# Reading a nanobody interface with DsrE, one substitution at a time

The target is sulfur reduction protein DsrE.

Target sequence: MKLAIILNTNDPETAWNALRLAHRAVQEKDTVSVFLLGNGVELEQIQSDQFKVQDMLKQYIEASGEILACGTCLKSRGMTEGSQSCPASNLDTLYKLIKKSDKVLTF

Starting nanobody, numbered sequentially along the chain: QLQLVESGGGLVQAGGSLRLSCTASGSVRRMGWFRQGPGKEREFVAYILVYFGATYYADSVKGRFTISRDNAKNTLYLQMNSLKSEDTAVYYCAAVERGSPMGYEVWGKGTRVTVSS

Modelled complex:
């Protein structure tokens, strides 16, 4: 299955659950891409003792999960344009990703 | 070890076109083109998500360059139209291997593109 997951929030529990699902889908041999929009572009900065977001993110990336970040959303927050593990992207790329996916989920 | 073999560079007049090719010897999940102009740092040009087919372009080339891939041949293409002198650079193919947690780990040796006025 080709799965796209859109993360729109920096809420620790929501991000943690989105990543747990994404990681499980990669383990099931699905093709997965996580696209960060709005506050979701803050994913790498989320700190929570209760919800181990950074641990789950590391596991997802190590399983070869793809993550893309909206460049406009990063810039509006004064953040650097993406990272090596989470490259910058845009709405044109997101639209193409949606068109090519079997399932699209938003968190 | 994954290897990338590039071709298609050359001399072209401003306004002209070229198509670059890059063949990968193994499984990849993302491929891209980068370029380095004289005296400049290497800059991103475009990428394609191999399994989704979704593409992304740097602003400087959007609308003029098209990245594409032939999955059967494991070959990446860059169609460059409406070339300008500022497109003069060594163009590098780069790839992220399937199963790799890293960004672009594998790079081609580059192919030179020269755009004359």
């Amino acid at each position: 299955m080709k799965l796209a997951i859109i993360l729109n929030t920096n809420d620790p529990e929501t991000a943690w659950n989105a990543l747990r699902l994404a990681h499980r889908a990669v383990q099931e041999k699905d093709t997965v891409s996580v696209f960060l929009l709005g506050n979701g572009v803050e994913l790498e900065q989320i700190q929570s003792d209760q919800f181990k977001v950074q641990d789950m993110l590391k596991q997802y990336i190590e399983a070869s999960g793809e993550i893309l970040a909206c460049g406009t959303c990063l810039k509006s927050r004064g953040m650097t344009e993406g990272s090596q593990s989470c490259p910058a992207s845009n709405l044109d790329t997101l639209y193409k990703l949606i068109k090519k996916s079997d399932k699209v989920l938003t968190f | 070890q994954l290897q990338l073999v590039e071709s298609g560079g050359g001399l072209v007049q401003a306004g002209g076109s070229l198509r670059l090719s890059c063949t990968a010897s193994g499984s990849v999940r993302r491929m891209g083109w980068f370029r380095q102009g004289p005296g400049k740092e290497r800059e991103f040009v475009a990428y394609i998500l191999v399994y989704f087919g979704a593409t992304y372009y740097a602003d400087s080339v959007k609308g003029r360059f098209t990245i594409s891939r032939d999955n059967a041949k494991n070959t990446l293409y860059l169609q460059m139209n409406s070339l300008k002198s500022e497109d003069t650079a060594v163009y590098y193919c780069a790839a992220v291997e399937r199963g790799s947690p890293m960004g672009y780990e594998v790079w081609g040796k580059g192919t030179r593109v020269t755009v004359s006025s």

All structures and binding effects described here are computational predictions, with no experimental measurements behind them.

## 1. R29L

Replacing arginine with leucine in the nanobody's first binding loop, CDR1, gives a better predicted binder than the starting design. R29 forms a salt bridge with target E66, whereas L29 only grazes target S64. Contacts appear elsewhere, however: binder F52 reaches target K2, binder R98 hydrogen-bonds to target T31, and binder M102 forms a backbone-to-backbone hydrogen bond with target I61.

Neighboring binder R30 also pairs with E66, so R29 may be redundant, and a smaller, neutral side chain may let the other loops settle. R29L is kept, and this mutant becomes the reference, the best design so far and the basis for the next comparison.

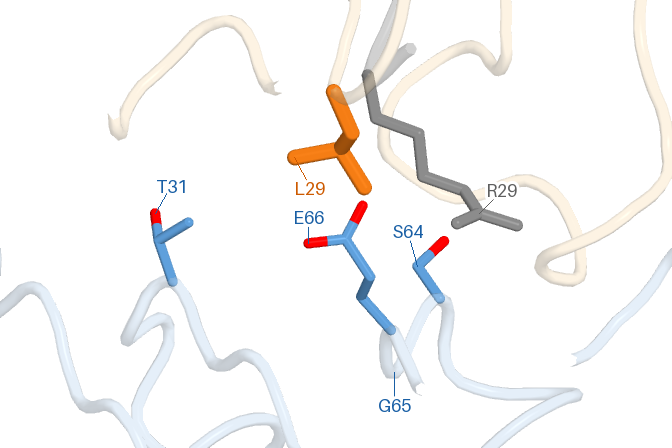
R29L near target T31, S64, G65 and E66, with the old side chain in gray, the new one in orange and target residues in blue. Each close-up shows one of several predicted models, with close polar atoms joined by dashes; the text follows the consensus of the predictions, so the two can differ.

## 2. F52L

In CDR2, F52L is predicted to weaken binding sharply. The phenylalanine lies against target K2, T31, V32 and S33 in the strands and L97 in a helix. With leucine, the calculation finds no reliable placement for the nanobody. Leucine is also hydrophobic, so the site probably depends on the ring's size and flat shape. The reference keeps F52.

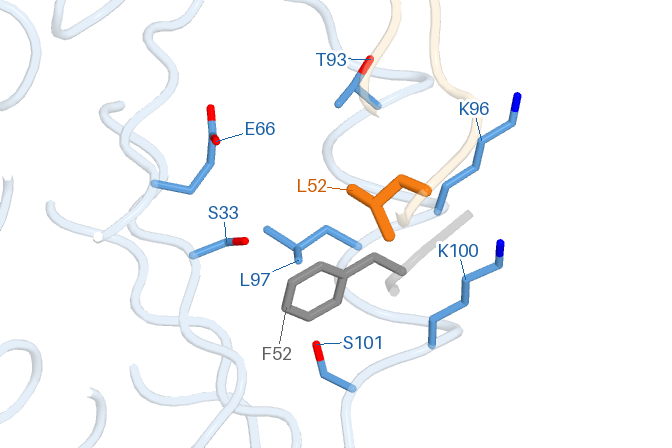
F52L with nearby target residues, including S33, K96, L97 and K100.

## 3. Y56W

Exchanging tyrosine for tryptophan at the far end of CDR2 is strongly disfavored by the calculation. Y56 rests along the target loop formed by A88, S89 and N90, while the mutant has no dependable binding geometry. The larger double ring may not fit the space that tyrosine occupies, and Y56 stays.

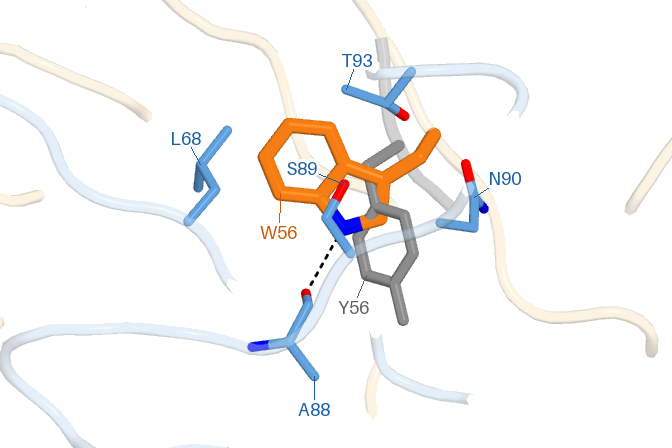
Y56W beside target L68, A88, S89, N90 and T93.

## 4. G53D

G53D, which adds an acidic side chain to CDR2, is expected to enhance affinity substantially. The glycine has no consistent contact with the target. Aspartate brushes the target's helical lysines K96 and K100, and neighboring binder F52 gains contact with target S101.

Such light contact seems too little for so large an effect, but opposite charges attract without touching closely. A negative group near these lysines is a plausible explanation. G53D joins R29L in the reference.

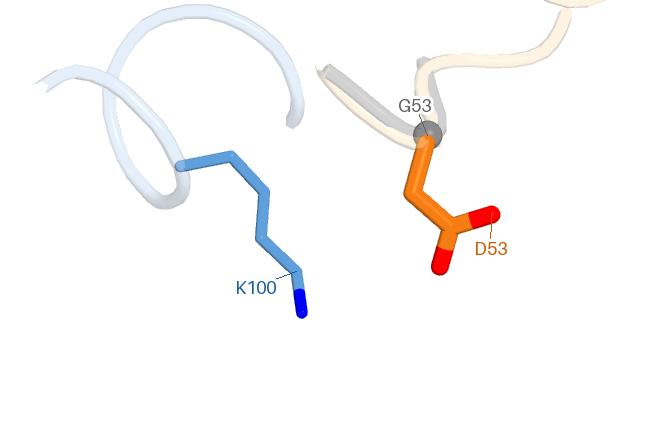
G53D shown with target K100.

## 5. M102I

The CDR3 mutant M102I is a poorer predicted binder. Methionine sits against target S64, G65 and E66 while its backbone bonds to that of target I61. Isoleucine preserves all of this and adds packing against target I61 and S85, but binder R30 loses contact with target P87.

Isoleucine branches close to the backbone and may crowd a spot that flexible methionine fits comfortably. Extra local contacts need not improve the whole interface, and M102 is retained.

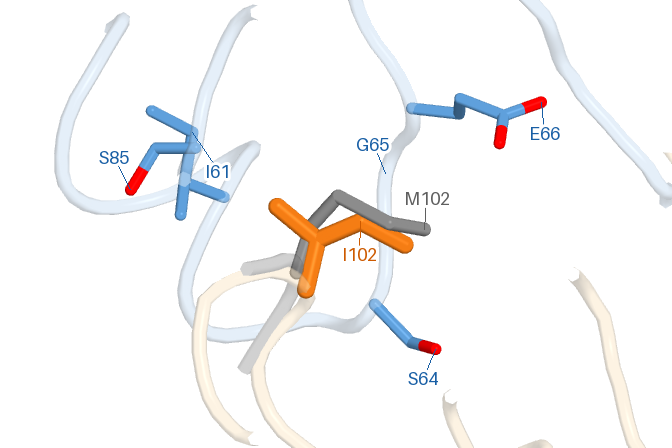
M102I among target I61, S64, G65, E66 and S85.

## 6. A54V

Enlarging alanine to valine in CDR2 is predicted to be very damaging. A54 lies against target K96, and valine extends to T93 on the same helix. Binder D53 even gains a salt bridge with target K100. In exchange, binder F52 loses contact with target K2 and S101, and binder T55 loses its hydrogen bond to K96.

The added methyl groups seem to act as a wedge, displacing neighbors on both sides. The reference keeps alanine.

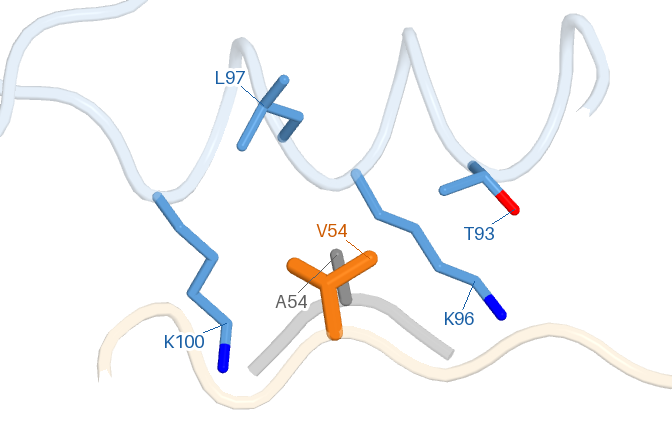
A54V next to target T93, K96, L97 and K100.

## 7. Y51E

The calculation disfavors Y51E, another CDR2 substitution. Like tyrosine, glutamate contacts target T31 and hydrogen-bonds through its backbone to target K2. The losses lie elsewhere: binder F52 leaves target S101, binder R98 no longer bonds to T31, and binder P101 leaves target E62.

The ring may help position the surrounding loops, or negative charge may be unwelcome near target D30. Y51 remains.

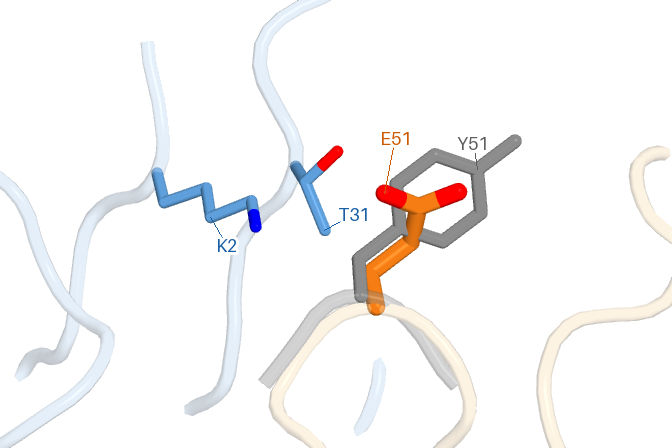
Y51E with target K2 and T31.

## 8. R98L

Putting leucine in place of this CDR3 arginine is expected to reduce affinity. The hydrogen bond from R98 to target T31 gives way to a glancing contact with target S64, and binder F52 loses target S101.

The substitution removes a hydrogen bond, a positive charge and a long polar side chain at once, so this mutant alone cannot show which matters. The reference is unchanged.

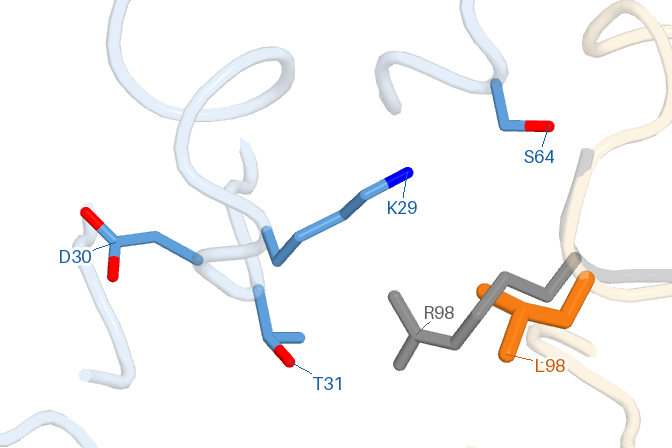
R98L near target K29, D30, T31 and S64.

## 9. L49K

L49K, in CDR2, yields a much poorer predicted binder. Leucine rests against target E66, which might seem a natural partner for lysine, yet no convincing complex emerges for the mutant. The target's hydrophobic L68 and L97 are also nearby, and partly burying a charge there probably costs more than a salt bridge could repay. Leucine stays.

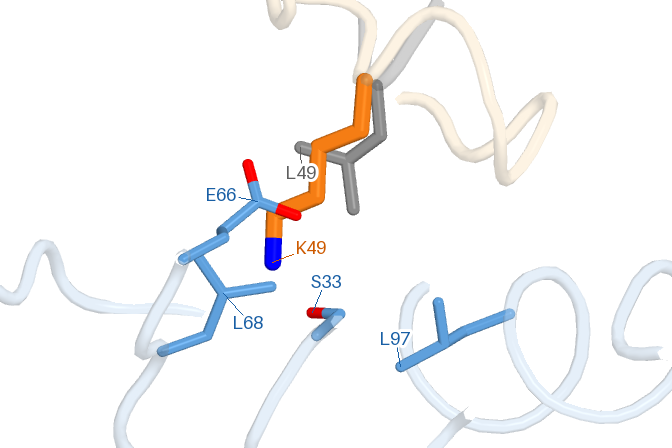
L49K laid onto the reference pose, with target S33, E66, L68 and L97.

## 10. Y47M

At the start of CDR2, Y47M is predicted to weaken binding greatly. Tyrosine hydrogen-bonds to the backbone of target A88 and to target S89. Methionine has neither the hydroxyl group nor the rigid ring that aims it, and the mutant cannot be placed with confidence. This suggests that Y47 anchors the nanobody to the target loop, and it is retained.

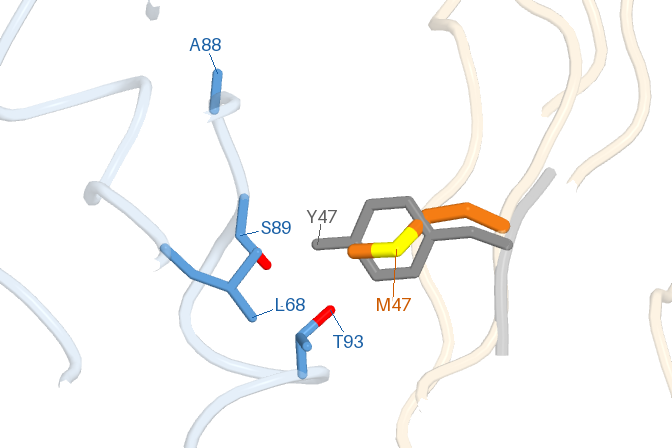
Y47M alongside target L68, A88, S89 and T93.

## 11. E105Y

Changing glutamate to tyrosine near the end of CDR3 is predicted to be advantageous. E105 only skims Q84 in a target loop, whereas Y105 settles against it, with no contact changes noted elsewhere.

An aromatic ring offers a broad surface for a glutamine side chain, which may explain the gain. The reference now carries R29L, G53D and E105Y.

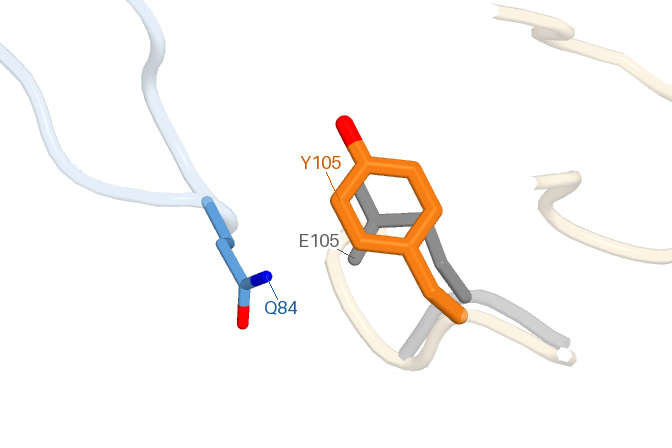
E105Y beside target Q84.

## 12. Y51D

With aspartate at binder position 51, the mutant is a poorer predicted binder than the updated reference. The backbone bond to target K2 and the contact with target T31 survive. Binder L29 gains contact with target E66, as does binder L49 with target L68 and L97. Against that, binder R30 loses its hydrogen bond to the backbone of target Q84, binder Y47 parts from target P87, and binder F52 parts from K2.

Both acidic replacements thus keep the local contacts while disturbing others, pointing to a need for the ring, a penalty for negative charge, or both. Y51 stays.

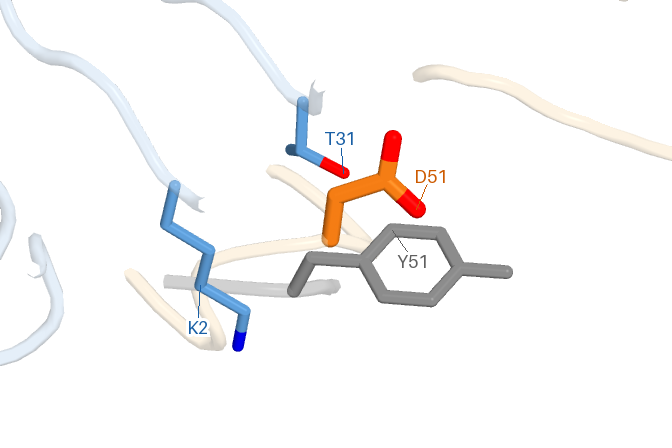
Y51D shown with target K2 and T31.

## 13. L49E

Glutamate at binder position 49 is heavily disfavored by the calculation. Where leucine lies against target E66, the mutant gives no trustworthy bound arrangement. Repulsion from E66 could contribute, but lysine also fares very badly here. The simpler inference is that this partly hydrophobic site resists charge of either sign, and the reference keeps L49.

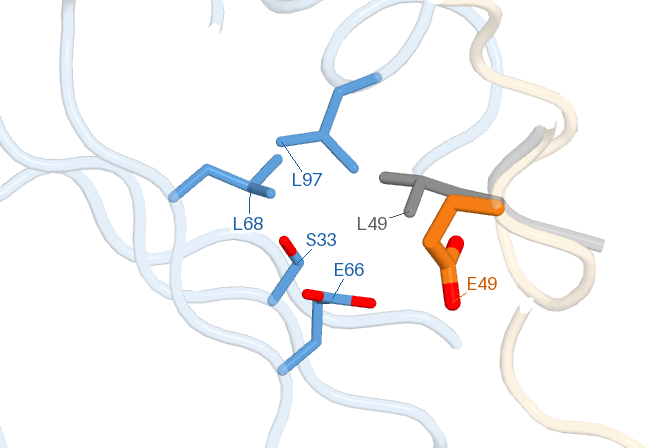
L49E superimposed on the reference pose, near target S33, E66, L68 and L97.

## 14. R98K

The CDR3 substitution R98K is predicted to be tolerated, with essentially no change in binding. Lysine gives up the hydrogen bond to target T31 and makes only faint contact with target S64, while binder M102 gains packing against target I61.

Leucine loses the same bond and is disfavored, so positive charge or polarity may matter more than the bond itself. The new M102 contact could also compensate. With no clear gain, R98 remains in the reference.

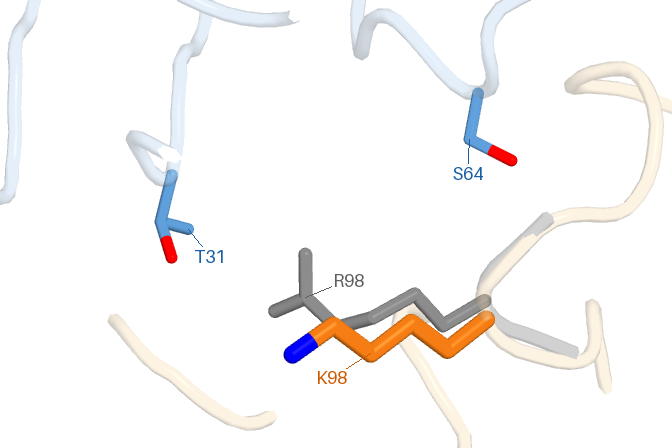
R98K with target T31 and S64.

## 15. F52Q

A large drop in affinity is expected from F52Q. The ring spans target K2, T31, V32, S33 and L97, and with glutamine the modelled complex becomes too uncertain to interpret. A flexible, polar amide is probably a poor match for this patch. Together with F52L, the result suggests a need for aromatic bulk, and F52 is kept.

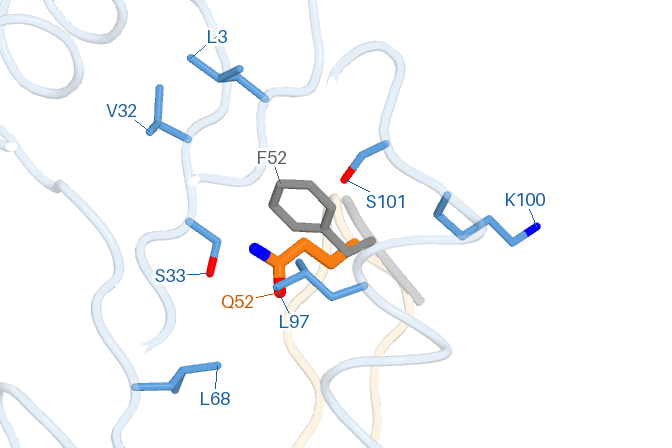
F52Q laid onto the reference pose, with target residues including L3, V32, S33 and L97.

## 16. Y47A

Trimming binder Y47 to alanine is predicted to be severely damaging. In the current reference, tyrosine leans on target P87 as well as hydrogen-bonding to the target's A88 backbone and S89. A methyl group lacks both the reach and the polarity for that role, and no well-defined complex is predicted. As with methionine, loss of an anchor is the likely cause, so tyrosine stays.

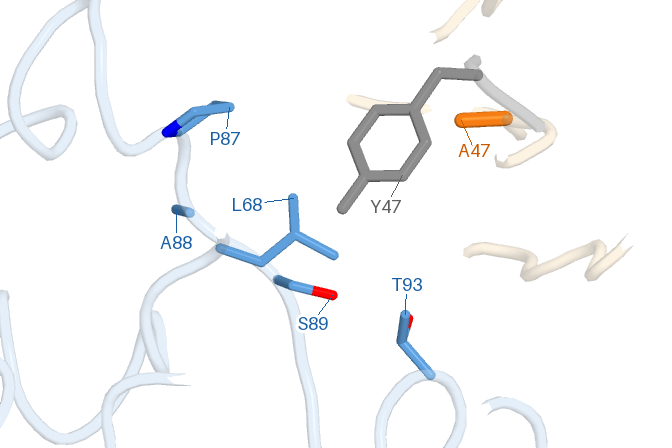
Y47A near target L68, P87, A88, S89 and T93.

## 17. Y56V

Valine at binder position 56 makes a far poorer predicted binder. The nanobody shifts on the target, and V56 meets target D92 and K96 instead of A88, S89 and N90. Binder L29, F44 and L49 pick up contacts with target E66, P87 and L68, respectively. Meanwhile, binder R30 loses its hold on target Q84 and P87, and binder Y47 loses its bond to the A88 backbone.

Since both a larger and a smaller side chain fare badly, tyrosine's shape appears well matched to this loop. The substitution is not carried forward.

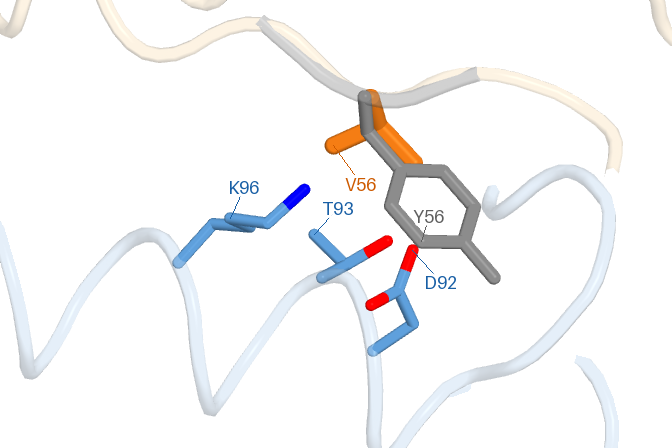
Y56V with the reference binder laid onto the new pose, beside target D92, T93 and K96.

## What DsrE wants from a binder

The best design overall combines R29L, G53D and E105Y. It is a far better predicted binder than the start, and its interface is modelled with confidence.

Final sequence: QLQLVESGGGLVQAGGSLRLSCTASGSVLRMGWFRQGPGKEREFVAYILVYFDATYYADSVKGRFTISRDNAKNTLYLQMNSLKSEDTAVYYCAAVERGSPMGYYVWGKGTRVTVSS

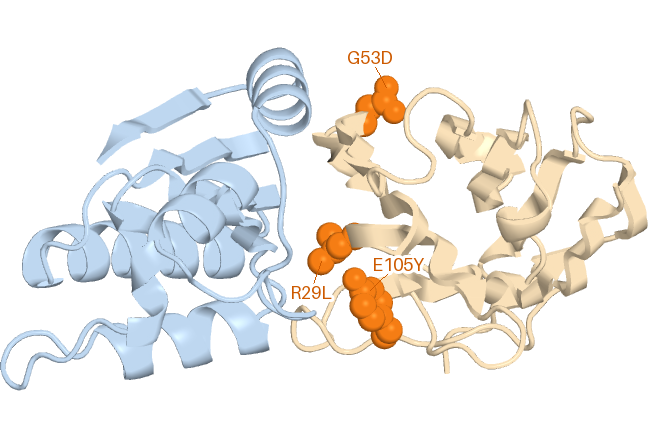
The whole final complex, with the target in pale blue, the binder in pale orange and side chains that differ from the start as orange spheres.

The predictions favor an interface built on aromatic residues in and around CDR2. Binder F52 covers the patch between the target's strands and L97, while binder Y47 and Y56 hold the target loop from P87 to N90. Around them, the preferred binder residues are an uncharged leucine at 49, tyrosine at 51, a small alanine at 54, and aspartate at 53 near target K96 and K100.

In the other loops, the calculation favors leucine at binder position 29, a long positive side chain at 98, flexible methionine at 102, and tyrosine at 105 against target Q84. The modelled interface also includes a salt bridge from binder R30 to target E66 and backbone hydrogen bonds from binder G99 and S100 to target S64, although no mutant tests those positions.

The predictions argue against replacing the rings at binder positions 47, 52 and 56, placing either charge at 49 or an acid at 51, introducing branching close to the backbone at 54 or 102, and making 98 hydrophobic. They favor leaving the closely fitted core intact and tuning charge and packing around it.